# Design review: a minibinder against a Rhodobacterales BON domain-containing protein

The target was a BON domain-containing protein from Rhodobacterales.

Target sequence: MPRNVWHRLREAEAVTVTRRLPVQFDLEARTEVATTGPVSLTRVAHQVRQDMWRGLQGVRGFSPAVRVELRTGGVCIIAGGRIDGAAPTEATLHRLQRLLESRAHQGRWLRHAALDPSARERGCACT

Starting binder sequence: SDLKFRKDARKLVDALIKYGIKGDDALFALWDWVQENYPKVSQDEMDRKQALAWKLFKEEYRRRN

All structures and effects described here were predicted by a model, not measured, and real binding may differ.

## 1. Trp31 to Asp

Against the starting design, Trp31 to Asp in the binder's second helix was predicted to bind better. Trp31 had rested against target His46 and Gln47, whereas Asp31 packed against His46 and also hydrogen-bonded to it. Binder Leu27 lost its packing against target Arg43. A small acidic side chain probably suited this arginine-rich target helix better than a bulky indole did. The variant became the parent sequence.

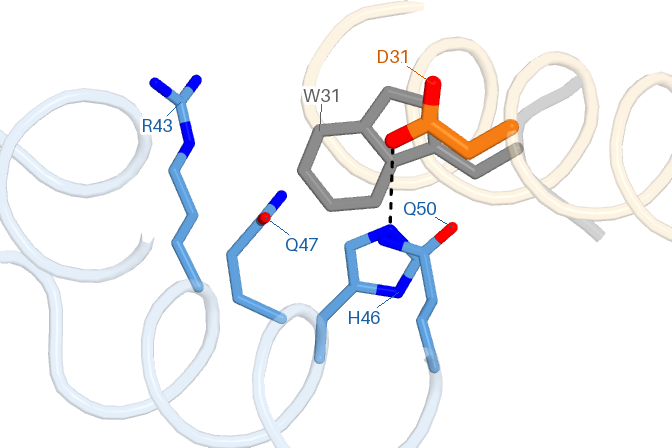
Binder Trp31 (gray) to Asp (orange), with target Arg43, His46, Gln47 and Gln50 in blue. These views use one predicted model apiece and draw its polar contacts as dashes; the text follows the consensus of the predictions, so the two can differ.

## 2. Leu52 to Ser

Following Leu52 to Ser in the binder's third helix, the complex showed essentially unchanged predicted binding. Neither residue made a lasting contact with the target, which may explain why a small polar side chain could replace a hydrophobic one. The parent sequence kept Leu52.

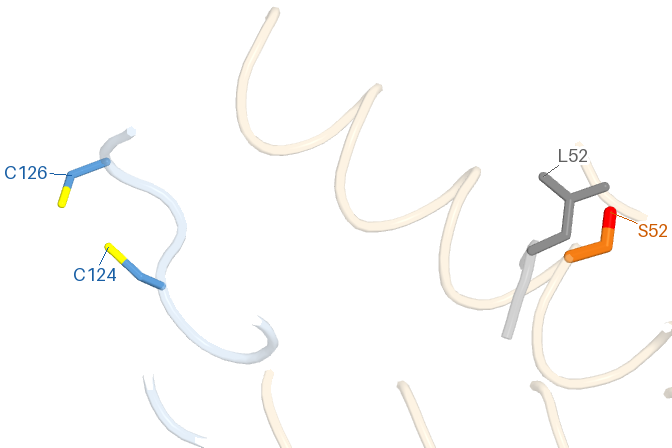
Binder Leu52 to Ser, with target Cys124 and Cys126.

## 3. Lys55 to Ile

The computed effect of Lys55 to Ile, also in the third helix, was neutral. Neither lysine nor isoleucine engaged the target steadily. Elsewhere, the hydrogen bond from binder Gln35 to target Gln50 disappeared at no evident cost. The substitution was not carried forward.

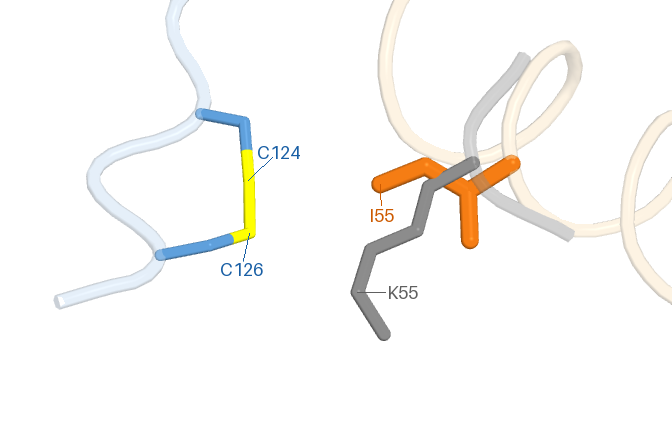
Binder Lys55 to Ile, with target Cys124 and Cys126.

## 4. Leu27 to Phe

Relative to the parent sequence, Leu27 to Phe in the second helix was predicted to bind far worse. Leu27 had only grazed target Arg43, yet with phenylalanine the binder could not be placed reliably on the target. So slight a contact hardly explained the loss, though the larger, rigid ring may have crowded the interface or disturbed the binder's own packing. Leu27 was retained.

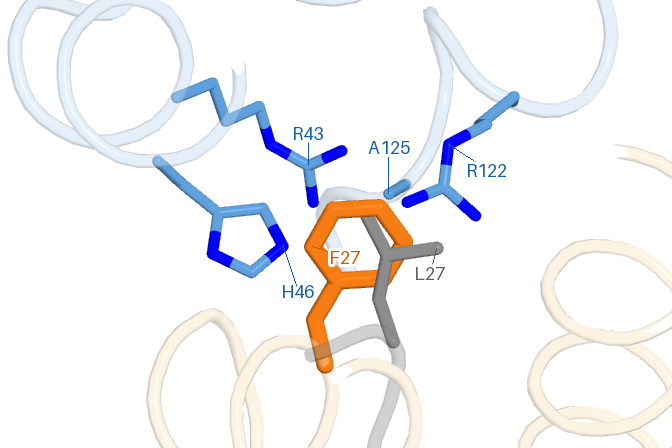
Binder Leu27 to Phe, with target Arg43, His46, Arg122 and Ala125.

## 5. Phe28 to Ile

After Phe28 to Ile in the second helix, the modelled complex showed impaired binding. Phe28 had lain against target Arg8, Thr42, Arg43 and His46, and of these isoleucine reached only His46. New packing between binder Ile21 and target Met1 did not compensate. The broad aromatic face apparently covered a patch that a shorter, branched side chain could not span, and Phe28 stayed.

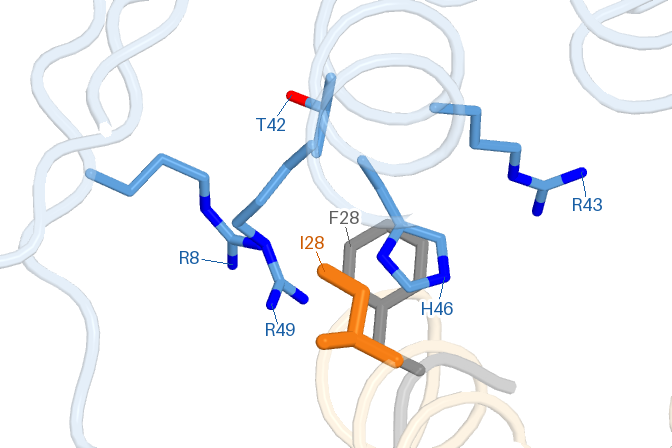
Binder Phe28 to Ile, with target Arg8, Thr42, Arg43, His46 and Arg49.

## 6. Lys55 to Leu

Lys55 to Leu had a neutral effect on predicted binding. Like the lysine it replaced, leucine found no regular partner on the target from this third-helix position. As with isoleucine, binder Gln35 lost its hydrogen bond to target Gln50. The parent sequence was unchanged.

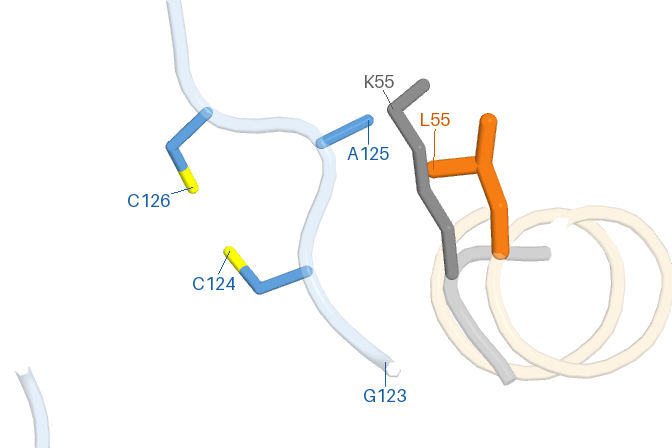
Binder Lys55 to Leu, with target Gly123, Cys124, Ala125 and Cys126.

## 7. Val41 to Trp

Compared with the parent sequence, Val41 to Trp, in the loop between the second and third helices, was predicted to bind worse. The backbone hydrogen bond from this position to target Arg54 survived. The bond between binder Gln35 and target Gln50 was lost, but neutral variants had lost it too, so the contacts did not explain the result. The loop may have accommodated the large indole poorly. Val41 was kept.

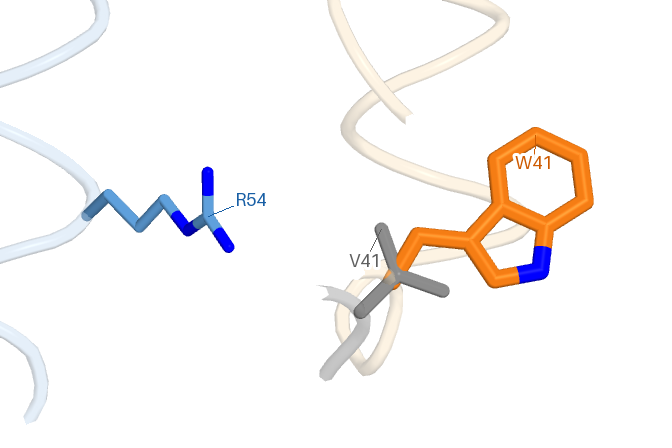
Binder Val41 to Trp, with target Arg54.

## 8. Asp24 to Gln

Following Asp24 to Gln in the second helix, the complex showed weaker predicted binding. Asp24 had packed against target Arg43 and formed a salt bridge with it. Glutamine instead hydrogen-bonded to target Arg10 and touched Cys126 and Thr127. These new contacts seemed a poor exchange for a charge pair on the target helix, and the parent sequence kept Asp24.

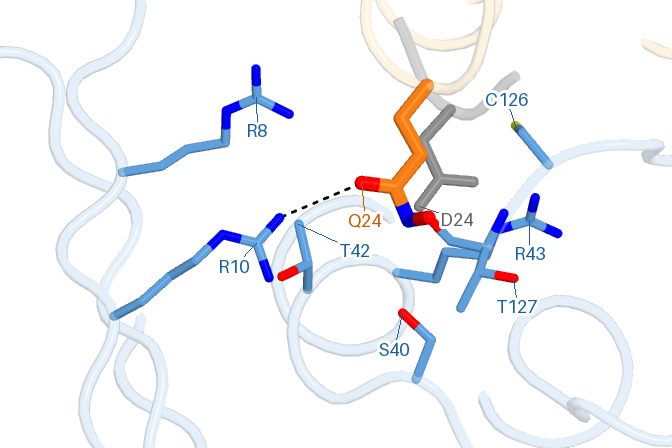
Binder Asp24 to Gln, with target residues including Arg10, Arg43, Cys126 and Thr127.

## 9. Lys55 to Arg

The effect of Lys55 to Arg on modelled binding was neutral. Arginine preserved the positive charge and, like lysine, held no persistent contact with the target. Together with the isoleucine and leucine variants, this suggested that the interface was indifferent to whether binder position 55 was basic or hydrophobic. Lys55 remained.

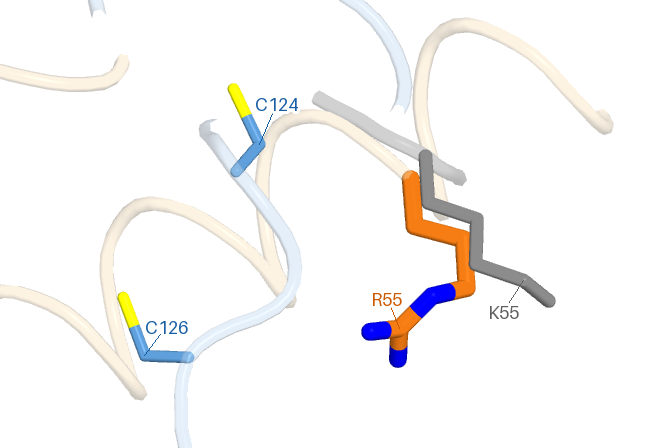
Binder Lys55 to Arg, with target Cys124 and Cys126.

## 10. Gln50 to Lys

Against the parent sequence, Gln50 to Lys in the binder's third helix was predicted to bind better. Both the old and new residues hydrogen-bonded to the target's own Gln50. That target residue also gained a hydrogen bond from binder Asp32 and lost the one from binder Gln35. The benefit may have come from this rearranged network, with the long, flexible lysine supplying a well-placed donor. The variant became the parent sequence, now carrying Asp31 and Lys50.

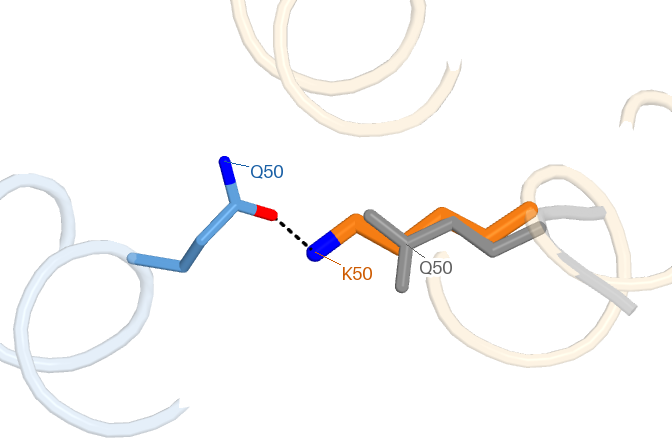
Binder Gln50 to Lys, with target Gln50.

## 11. Asp32 to Tyr

After Asp32 to Tyr in the second helix, predicted binding was severely impaired. Asp32 had formed a salt bridge with target Arg49 and a hydrogen bond with target Gln50, while the variant gave no dependable arrangement of the complex. Loss of the charge and addition of a bulky ring were both plausible causes, and this substitution could not separate them. Asp32 was retained.

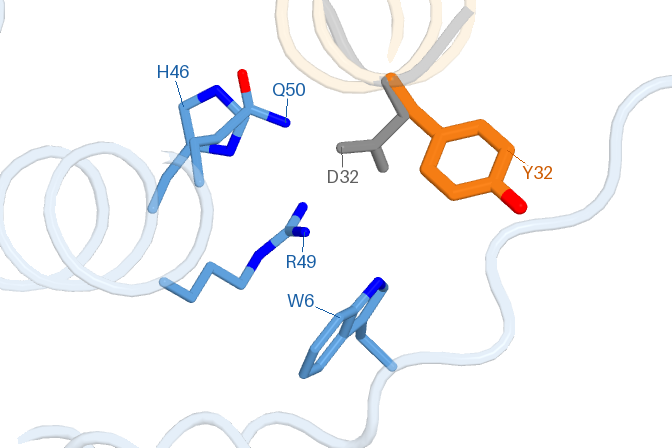
Binder Asp32 to Tyr, laid onto the pose of the parent sequence, with target Trp6, His46, Arg49 and Gln50.

## 12. Lys58 to Gly

The expected effect of Lys58 to Gly, in the third helix, was neutral. The position had no stable contact with the target before or after. A salt bridge appeared between binder Asp31 and target Arg122, but it brought no clear overall advantage. The substitution was set aside.

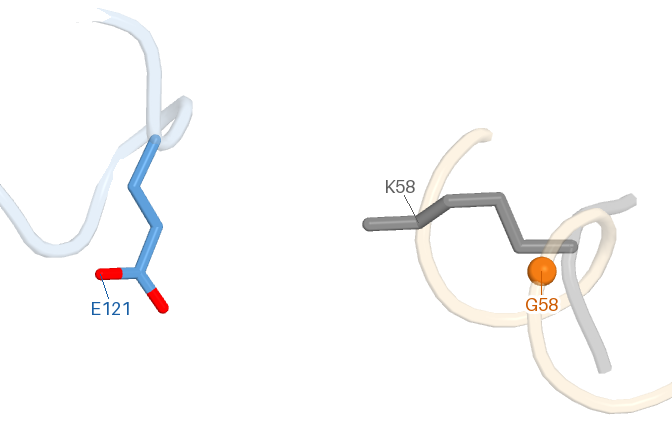
Binder Lys58 to Gly, with target Glu121.

## 13. Lys50 to Tyr

Relative to the parent sequence, binder Lys50 to Tyr was predicted to bind far worse. Lysine had hydrogen-bonded to target Gln50, whereas the tyrosine variant's position on the target was too uncertain to assign contacts. A rigid, uncharged ring probably could not fit into the polar network as the flexible amine had. Lys50 stayed.

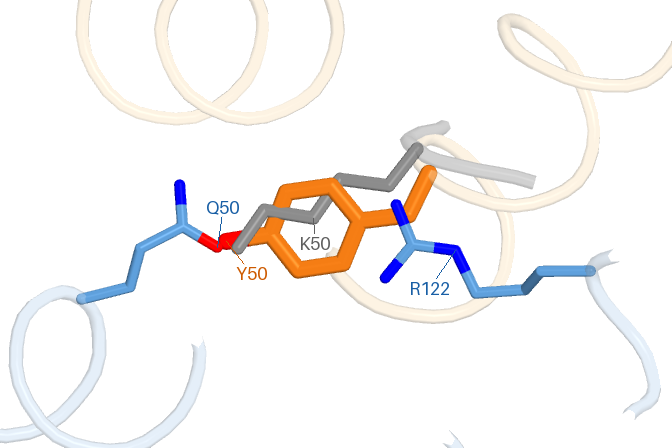
Binder Lys50 to Tyr, with target Gln50 and Arg122.

## 14. Lys50 to His

Following binder Lys50 to His, the modelled complex showed greatly impaired binding. The hydrogen bond to target Gln50 gave way to a marginal contact. Glutamine and lysine had both made that bond and both rings had fared badly, so the position appeared to need a slender, flexible side chain with a donor at its tip. The parent sequence again kept Lys50.

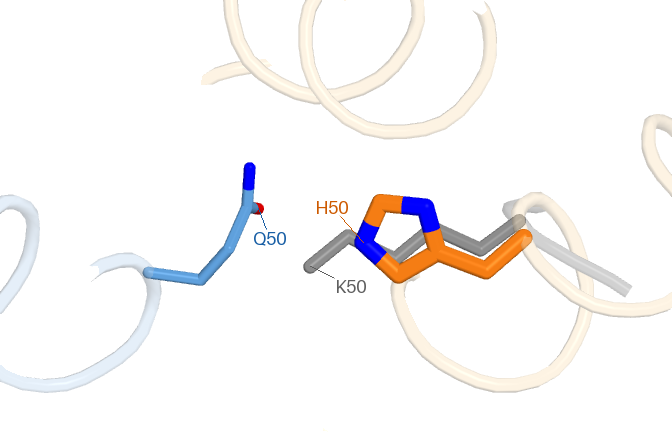
Binder Lys50 to His, with target Gln50.

## 15. Tyr19 to Lys

The effect of Tyr19 to Lys, in the first helix, on predicted binding was favorable. Tyr19 had leaned on target Met1, while lysine made no consistent target contact in this variant. The contacts therefore did not account for the gain. Lys19 joined Asp31 and Lys50 in the parent sequence.

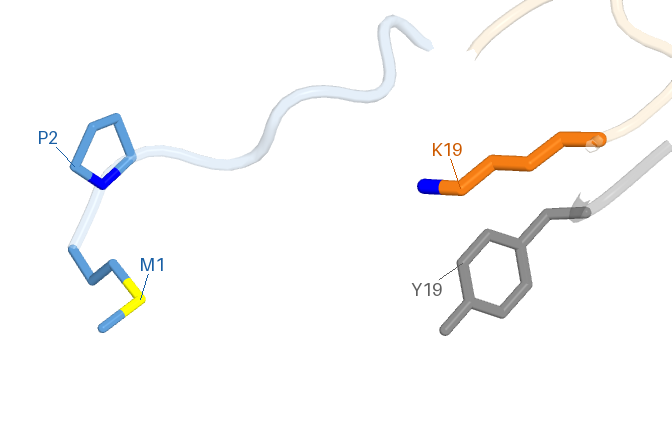
Binder Tyr19 to Lys, with target Met1 and Pro2.

## 16. Gln43 to Asn

Compared with the parent sequence, Gln43 to Asn, early in the binder's third helix, was predicted to bind better. Gln43 had hydrogen-bonded to target Arg54 and packed against target Arg108. Asparagine preserved both interactions and added a hydrogen bond to target His105. Shortening the side chain by one methylene probably positioned the amide to serve both partners. The substitution was kept.

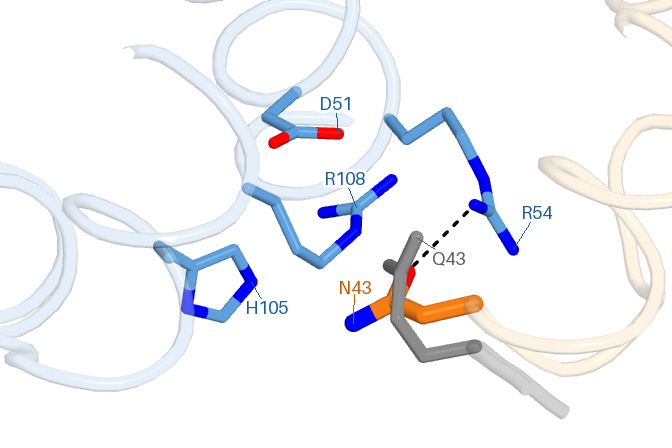
Binder Gln43 to Asn, with target Asp51, Arg54, His105 and Arg108.

## The resulting design

The best design combined Tyr19 to Lys, Trp31 to Asp, Gln43 to Asn and Gln50 to Lys. It was predicted to bind far better than the starting design, and its interface was modelled with confidence.

Final binder sequence: SDLKFRKDARKLVDALIKKGIKGDDALFALDDWVQENYPKVSNDEMDRKKALAWKLFKEEYRRRN

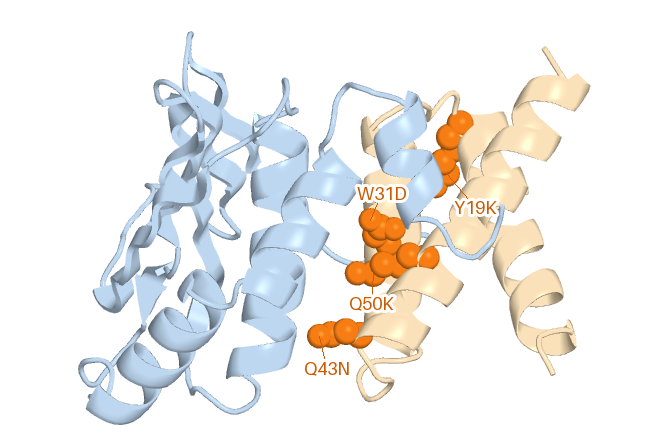
The whole final complex, with the target in pale blue, the binder in pale orange and the side chains that differ from the start as orange spheres.

## What the predictions favored

The predictions favored an acidic second helix facing the target's arginines. Binder Asp24, Asp25 and Asp32 formed salt bridges with target Arg43, Arg8 and Arg49, respectively, and binder Asp31 hydrogen-bonded to target His46. Amid these acids, the aromatic ring of Phe28 provided broad packing that isoleucine did not match.

In the third helix, they favored a short amide at binder position 43, bonding to target Arg54 and His105, and a flexible donor at position 50, preferably lysine, reaching target Gln50. Binder Asp47 paired with target Arg108, although its importance, like that of Asp25, was not tested by substitution. The loop held target Arg54 through the backbones of Pro39 and Val41. In the final complex, binder Leu12, Ala15 and Lys19 lay against target Met1, but the preference for lysine over tyrosine at position 19 remained unexplained.

The predictions argued against replacing the acids at binder positions 24 and 32, and against introducing rings at positions 27, 32, 41 and 50, even where the existing contact was slight or made through the backbone. The substitutions tried at positions 52, 55 and 58, which lacked lasting contact with the target, made little difference to predicted binding.